# Fitting a nanobody to a bacterial HPr domain

A methionine on a helix lay at the centre of the site studied here, offering its flexible, nonpolar side chain to a nanobody binder. It belonged to the target, a bacterial HPr domain-containing protein. All structures and binding effects below were computed, and only experiments could confirm them.

Target sequence: MIRQQIIIQNKLGLHTRAAAKLVDVAKRYESNIELIYRDRIVNAKSIMGVITLGAQKDSVVDVAIDGSDENVAFEALQKLVNEKFGED

Starting nanobody: ELQLVESGGGLVQAGGSLTVSCAASGFIVRTSVMGWSRQAPGKERELVAAINADGIIYYADTVKGRFTISRDNAKNTLYLQMNSLKPEDTAMYYCAKDNDSPRRDSEYWGQGTQVTVSG

Predicted starting complex, target first:
């Protein structure tokens, strides 16, 4: 089980396109993936949950990952965030 | 047992208004992540609006300013008020509930209600 932080770096935050990219990456892995922000826990594989999370640029979001591929799942999510969801 | 029953669809003239409803049972709408999706024949399903337990709302760009998502806690019901309707809004409209279990990968949705915009 992994509990780590990501910091949203793209200008627009987890808006429609960024949220969709995060969900697409999360769905590639068998692990359970949750995002935690301001006491809200959402399934990272759910577009409705992620897009209503309210995370903006510089938001600190906890990622909880539990499964056999948890390490590679986290690396993929961190890479996506570091690339600013391909937006900036 | 989870159930979502959409209603309120129908035929409406372009520029008109219509409200669709989603009566929910087996869970509490107020504490859930809920939304509306639509699918026109031969097209992929599109998320048009969503609301979470804290009242944070999303709208697709194609409906923003024209559609309003809301809920009635006493009736455990989700609504979508659609104004300034266009022929492009013609679709089957589905109420959706986010899967709140980390072991489930799918949303729940009902059988839908047809909205047809003519003219």
């Amino acid at each position: 089980m992994i509990r780590q932080q990501i910091i949203i770096q793209n200008k627009l935050g987890l808006h429609t396109r960024a949220a969709a990219k995060l969900v697409d990456v999360a769905k590639r892995y068998e692990s359970n993936i949750e995002l935690i922000y301001r006491d809200r826990i959402v399934n990272a594989k759910s577009i409705m949950g992620v897009i209503t999370l309210g995370a903006q640029k510089d938001s600190v979001v906890d990622v909880a990952i539990d499964g056999s591929d948890e390490n590679v799942a986290f690396e993929a999510l961190q890479k996506l965030v570091n690339e600013k969801f391909g937006e900036d | 047992e989870l159930q979502l029953v959409e209603s309120g669809g129908g035929l409406v003239q372009a520029g008109g208004s219509l409200t669709v409803s989603c009566a929910a049972s087996g869970f509490i709408v107020r504490t859930s992540v809920m939304g509306w999706s639509r699918q026109a024949p031969g097209k992929e399903r599109e998320l048009v609006a969503a609301i979470n337990a804290d009242g944070i709302i999303y709208y697709a760009d194609t409906v923003k300013g024209r559609f309003t998502i809301s809920r009635d806690n006493a009736k455990n019901t989700l609504y979508l008020q659609m104004n300034s309707l266009k022929p492009e809004d013609t679709a089957m409209y589905y109420c959706a509930k986010d899967n709140d279990s980390p072991r489930r990968d799918s949303e729940y949705w009902g059988q839908g209600t047809q909205v047809t915009v003519s003219g």

Numbering runs sequentially along each chain and follows no antibody scheme. In the starting model, target Met48 was surrounded by the binder's Val33 in CDR1, Leu47 in the framework, Ala50 in CDR2, and Ala96 and Glu107 in CDR3. The CDR2 loop also met target Arg40, Ile51 and Thr52, while CDR3 reached target Asn32, Asn43 and Ser46. Each step mutated the incumbent, meaning the best nanobody so far.

## 1. Serine in place of Val33

Serine in place of Val33 made predicted binding weaker, and valine stayed. This CDR1 side chain had rested against target Met48, and a smaller, polar serine probably covered the methionine less well. The variant could not be placed reliably, so its contacts were unknown.

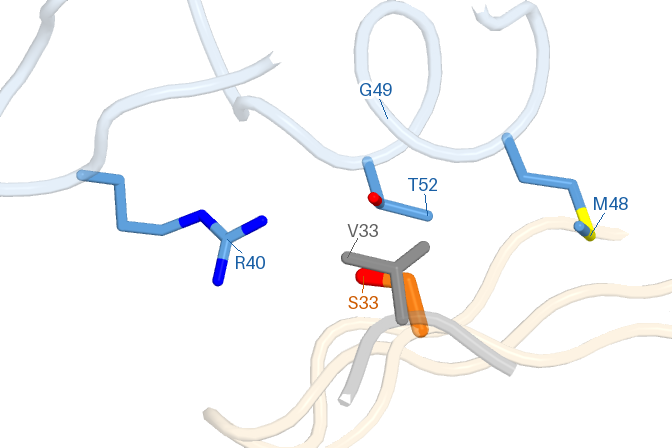
Serine (orange) in place of binder Val33 (gray), with target Arg40, Met48, Gly49 and Thr52 in blue. The close-ups each come from a single predicted structure, whose polar contacts are dashed; the text counts only contacts that most of the models share.

## 2. Phenylalanine in place of Gly35

Modelling suggested that phenylalanine in place of Gly35 greatly loosened binding versus the incumbent, which stood. The CDR1 glycine had only grazed target Met48, and no trustworthy pose emerged for the variant. A bulky ring may have crowded the space that the methionine needed.

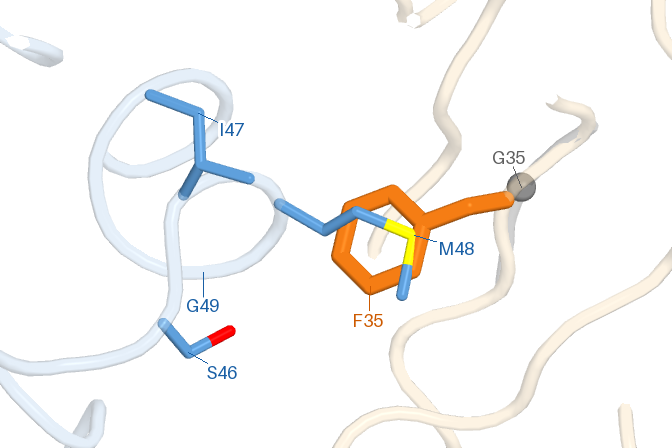
Phenylalanine in place of binder Gly35, laid onto the earlier pose beside target Ser46, Ile47, Met48 and Gly49.

## 3. Asparagine in place of Asp54

Against the incumbent, asparagine in place of Asp54 likely tied on predicted binding and was not kept. The neutral amide in CDR2 still leaned on target Arg40 but lost the aspartate's salt bridge. That charge pair apparently added little, as often happens when water competes for both partners.

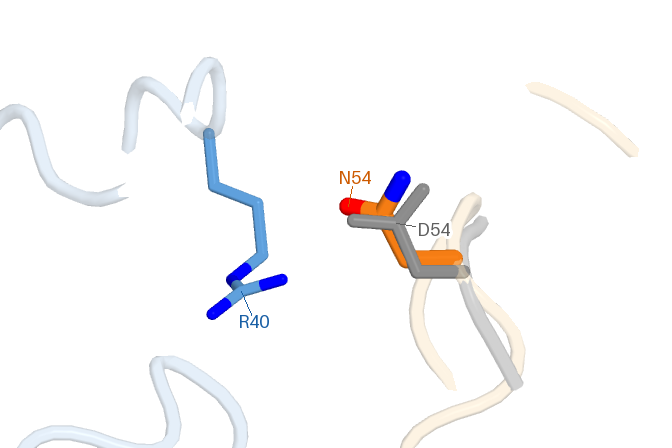
Asparagine in place of binder Asp54, with target Arg40.

## 4. Mutations at Asn52, Asp54 and Asp98

Glutamine in place of Asn52, arginine in place of Asp54 and phenylalanine in place of Asp98 yielded a binder expected to grip far less firmly than the incumbent. All three were discarded. The original residues had made, respectively, a hydrogen bond to the target's Thr52 backbone, a salt bridge to its Arg40 and a hydrogen bond to its Ser46. Added bulk or repulsion between arginines could have hurt, but the pose was uncertain and the blame could not be divided.

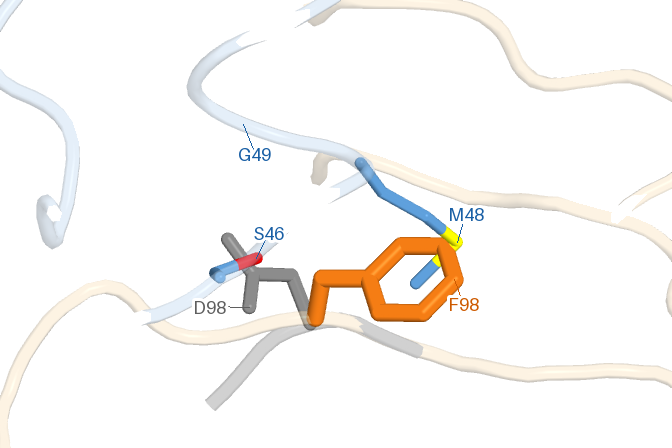
Phenylalanine in place of binder Asp98, laid onto the earlier pose beside target Ser46, Met48 and Gly49.

## 5. Aspartate in place of Glu107

Aspartate in place of Glu107 made computed binding essentially no different, so glutamate remained. The shorter CDR3 acid preserved the packing against target Met48 and added a hydrogen bond to target Ser46, without evident benefit.

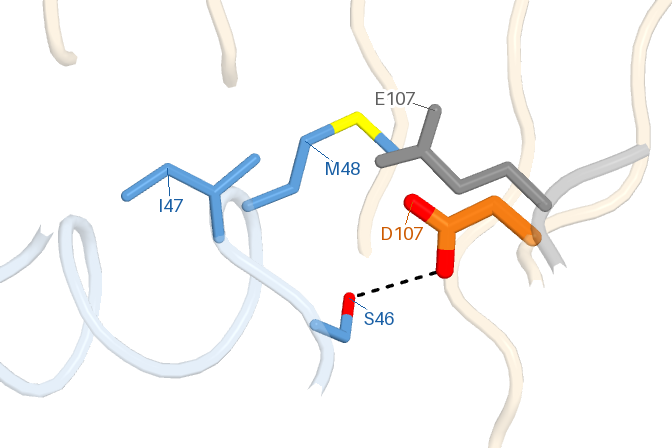
Aspartate in place of binder Glu107, with target Ser46, Ile47 and Met48.

## 6. Threonine in place of Asn99

The modelled complex suggested that threonine in place of Asn99 left binding about the same, and the incumbent held. Either CDR3 residue merely brushed target Asn43, so there was probably little to gain or lose.

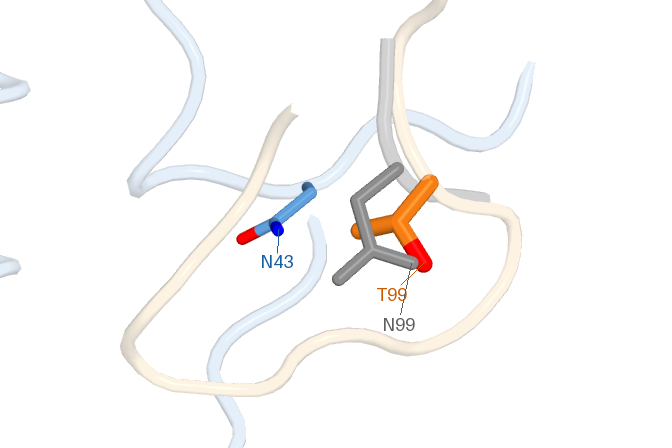
Threonine in place of binder Asn99, with target Asn43.

## 7. Aspartate in place of Asn52

Against the incumbent, aspartate in place of Asn52 likely lost on predicted binding and was dropped. The CDR2 asparagine had packed against target Thr52 and hydrogen-bonded to its backbone, whereas the variant had no dependable placement. Aspartate has nearly the same shape but is charged and lacks the amide's hydrogen-bond donor, suggesting that this spot preferred a neutral donor.

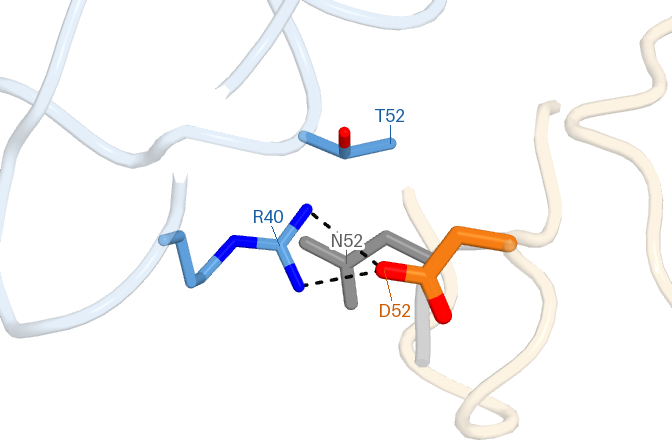
Aspartate in place of binder Asn52, with target Arg40 and Thr52.

## 8. Tyrosine in place of Ile56

Tyrosine in place of Ile56 yielded a binder predicted to grip about as firmly as the incumbent, and isoleucine stayed. The ring in CDR2 still lay against target Thr52 but exchanged target Arg40 for target Gly54, apparently an even trade.

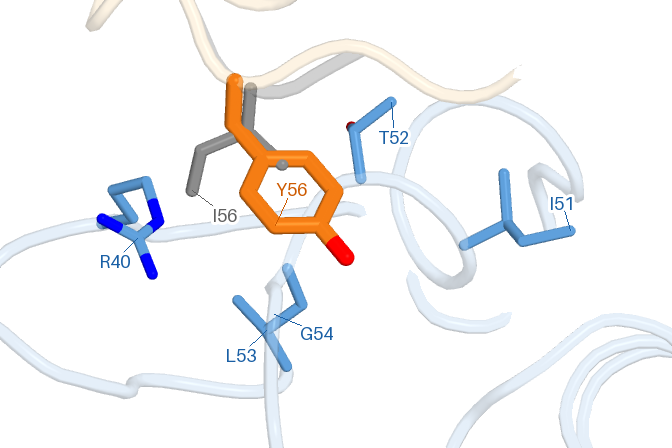
Tyrosine in place of binder Ile56, with target residues including Arg40, Thr52 and Gly54.

## 9. Serine in place of Asp98

Serine in place of Asp98 made predicted binding stronger, and this variant became the incumbent. Both residues hydrogen-bonded to target Ser46, and the differences appeared elsewhere in CDR3. Binder Ser106 now packed against target Lys45, while binder Glu107 gained hydrogen bonds to target Ser46 and the backbone of target Ile47. Removing one of two acids near this patch may have let the other settle in.

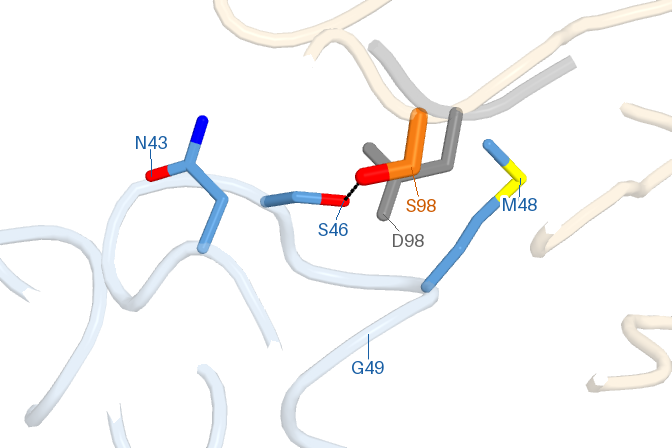
Serine in place of binder Asp98, with target Asn43, Ser46, Met48 and Gly49.

## 10. Tyrosine in place of Glu107

The modelled complex suggested that tyrosine in place of Glu107 loosened binding, so the incumbent stood. Tyrosine retained the packing against target Ser46 and Met48 and the bond to the target's Ile47 backbone. However, the hydrogen bond to target Ser46 vanished, as did binder Ser106's packing against target Lys45. A compact carboxylate probably suited this cluster of donors better than a large ring.

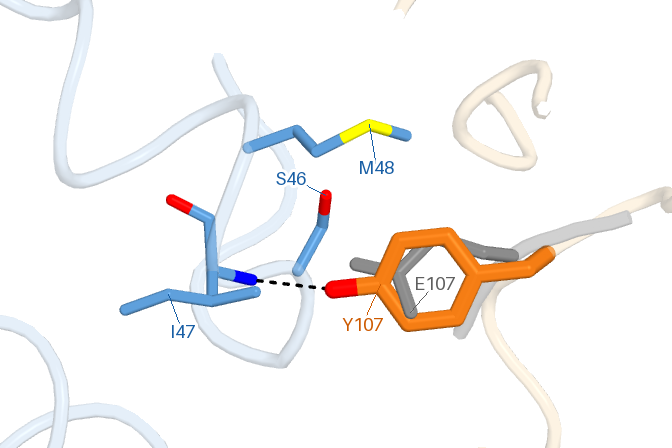
Tyrosine in place of binder Glu107, with target Ser46, Ile47 and Met48.

## 11. Glutamate in place of Asp54

Against the incumbent, glutamate in place of Asp54 likely tied on computed binding and was set aside. The longer acid kept both the packing and the salt bridge with target Arg40. Together with step 3, this pointed to a position tolerant of modest changes.

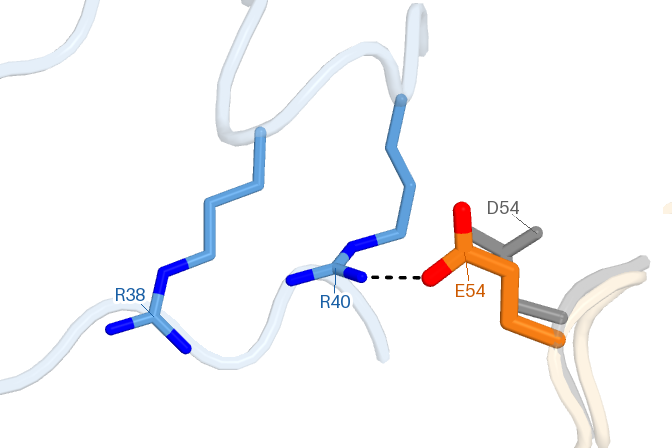
Glutamate in place of binder Asp54, with target Arg38 and Arg40.

## 12. Glycine in place of Ser106

Glycine in place of Ser106 yielded a binder expected to grip more firmly, and it took over as incumbent. Serine had hydrogen-bonded to the target's Lys45 backbone and packed against its Lys45 and Ser46; glycine only skimmed those two and target Asn43. These contacts did not explain the gain. Glycine's backbone freedom may have eased strain in CDR3.

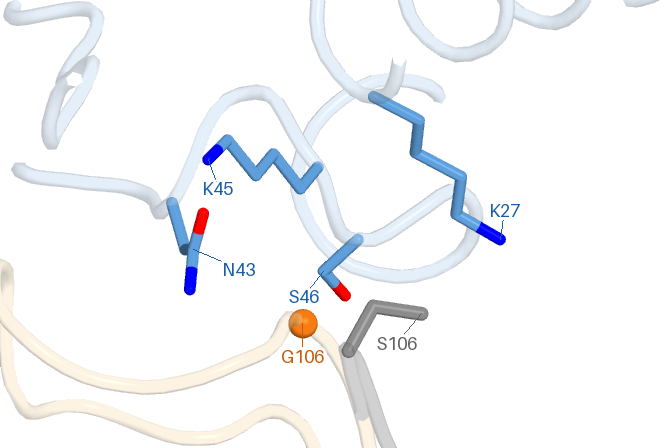
Glycine in place of binder Ser106, with target Lys27, Asn43, Lys45 and Ser46.

## 13. Mutations at Ala53, Tyr58 and Asn99

Glycine in place of Ala53, phenylalanine in place of Tyr58 and threonine in place of Asn99 together made predicted binding stronger, and all were carried forward. Position 53 had no lasting target contact before or after. The ring at 58, now without its hydroxyl, stayed against target Ile51 and also reached target Thr16. Position 99 kept a backbone hydrogen bond to target Asn43 that had formed by this stage. Better nonpolar packing was plausible, and threonine alone had been neutral earlier, but no single mutation could be credited.

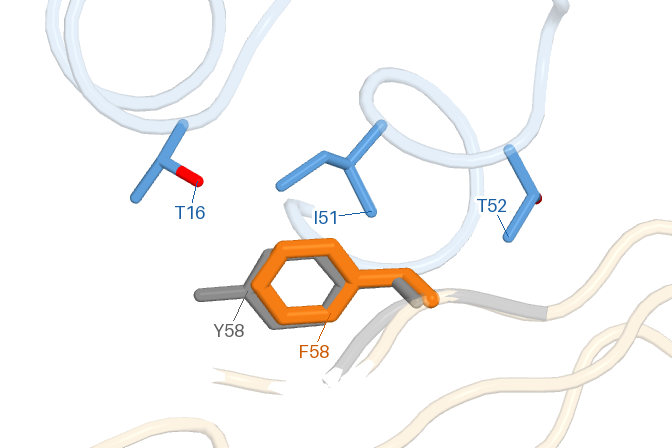
Phenylalanine in place of binder Tyr58, with target Thr16, Ile51 and Thr52.

## 14. Mutations at Asn52, Arg103 and Glu107

Modelling suggested that arginine in place of Asn52, aspartate in place of Arg103 and lysine in place of Glu107 loosened binding sharply, and none was kept. Binder Arg103 had scarcely met target Lys45, but Asn52 had bonded to the target's Thr52 backbone, and Glu107 to its Ser46 and its Ile47 and Met48 backbones. Lysine cannot accept hydrogen bonds as a carboxylate does, and arginine may have been too large. With no reliable pose and three changes, these remained conjectures.

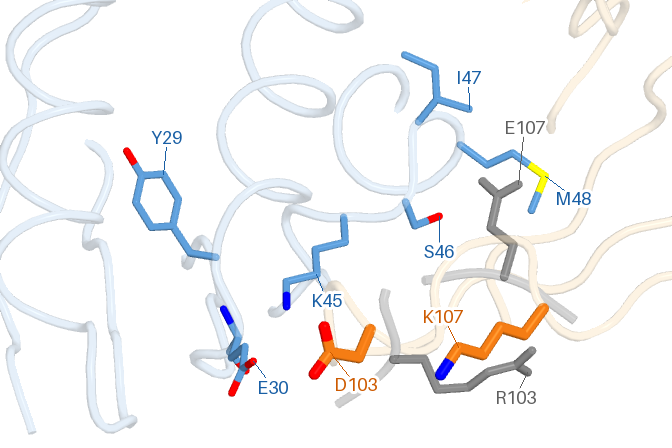
Lysine in place of binder Glu107 and aspartate in place of Arg103, laid onto the earlier pose with target residues including Glu30, Lys45, Ser46 and Met48.

## 15. Mutations at Ile56, Phe58 and Glu107

Against the incumbent, glutamate in place of Ile56, leucine in place of Phe58 and threonine in place of Glu107 likely lost heavily on predicted binding, and the set was rejected. The new contacts could not be established. The CDR2 mutations may have disturbed packing around target Ile51 and Thr52, while threonine may have been too short to reach the target backbone as glutamate had. Their effects could not be separated.

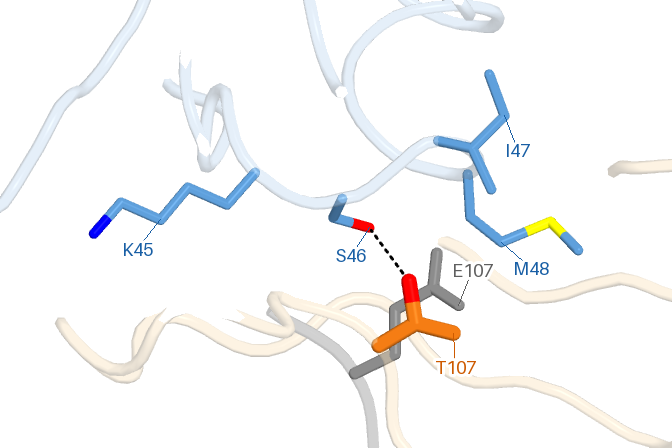
Threonine in place of binder Glu107, with target Lys45, Ser46, Ile47 and Met48.

## 16. Glycine in place of Arg104

Glycine in place of Arg104 yielded a binder predicted to grip more firmly, which became the incumbent. Both residues made only glancing contact with target Lys27 and Lys45, but binder Pro102 gained a backbone hydrogen bond to target Lys45. Removing a positive charge near two lysines, freeing the CDR3 backbone, or both might have helped.

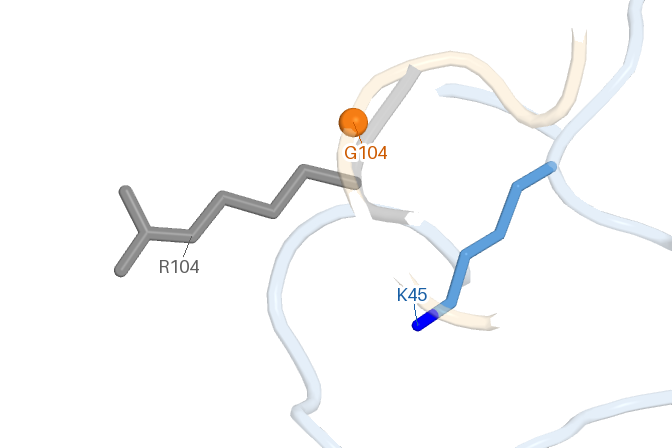
Glycine in place of binder Arg104, with target Lys45.

## 17. Leucine in place of Met34

Leucine in place of Met34 made no appreciable difference to computed binding and was not adopted. Both CDR1 residues hardly reached target Met48, consistent with a conservative swap at a position that usually faces the nanobody's core.

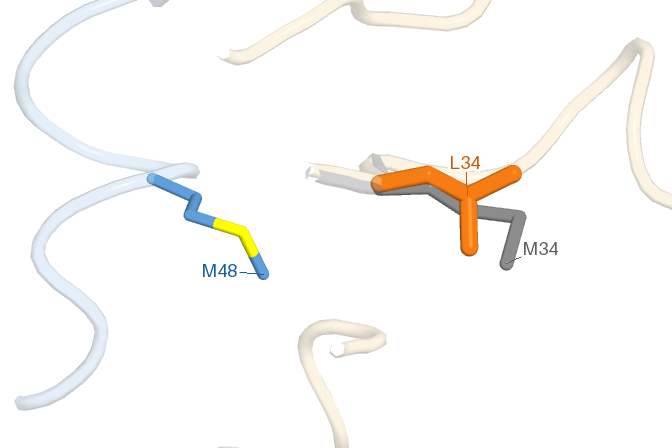
Leucine in place of binder Met34, with target Met48.

## The final design and what the target wanted

The best design came from step 16 and was predicted to bind far better than the start, with a confidently modelled interface. It carried the new residues Gly53, Phe58, Ser98, Thr99, Gly104 and Gly106.

Final nanobody: ELQLVESGGGLVQAGGSLTVSCAASGFIVRTSVMGWSRQAPGKERELVAAINGDGIIFYADTVKGRFTISRDNAKNTLYLQMNSLKPEDTAMYYCAKSTDSPRGDGEYWGQGTQVTVSG

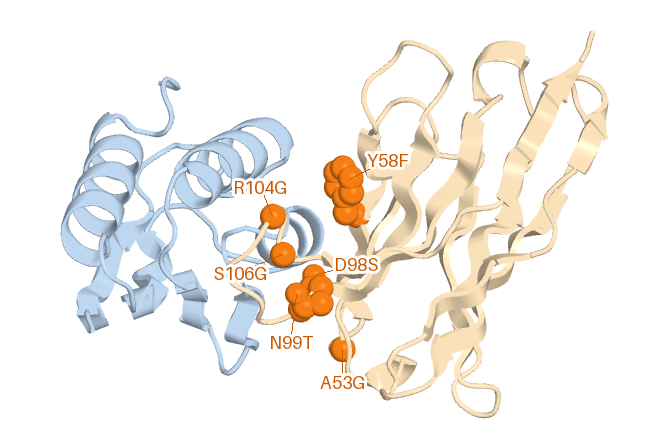
The final complex, with the target pale blue, the binder pale orange and side chains that differ from the start as orange spheres.

The predictions favoured a nonpolar cradle for target Met48, built from binder Val33, Leu47, Ala50 and Ala96, with Gly35 apparently leaving room. Beside it, they favoured serine at binder position 98 and an acid at 107, where glutamate bonded to target Ser46 and the backbone of target Ile47 and Met48. In CDR2, the preferred design held a neutral amide at 52 against the target's Thr52 backbone and an aromatic ring at 58 against target Ile51. Binder position 54 tolerated asparagine or glutamate, and 56 tolerated tyrosine.

In CDR3, the predictions favoured glycines at 104 and 106, with the backbone of binder Thr99, Ser101 and Pro102 bonding to target Asn43 or Lys45. They disfavoured a small polar residue at binder position 33, large rings at 35 or 107, and an acid at 52. Combinations that replaced binder Asn52 or Glu107 also fared very poorly, although the models left the cause open.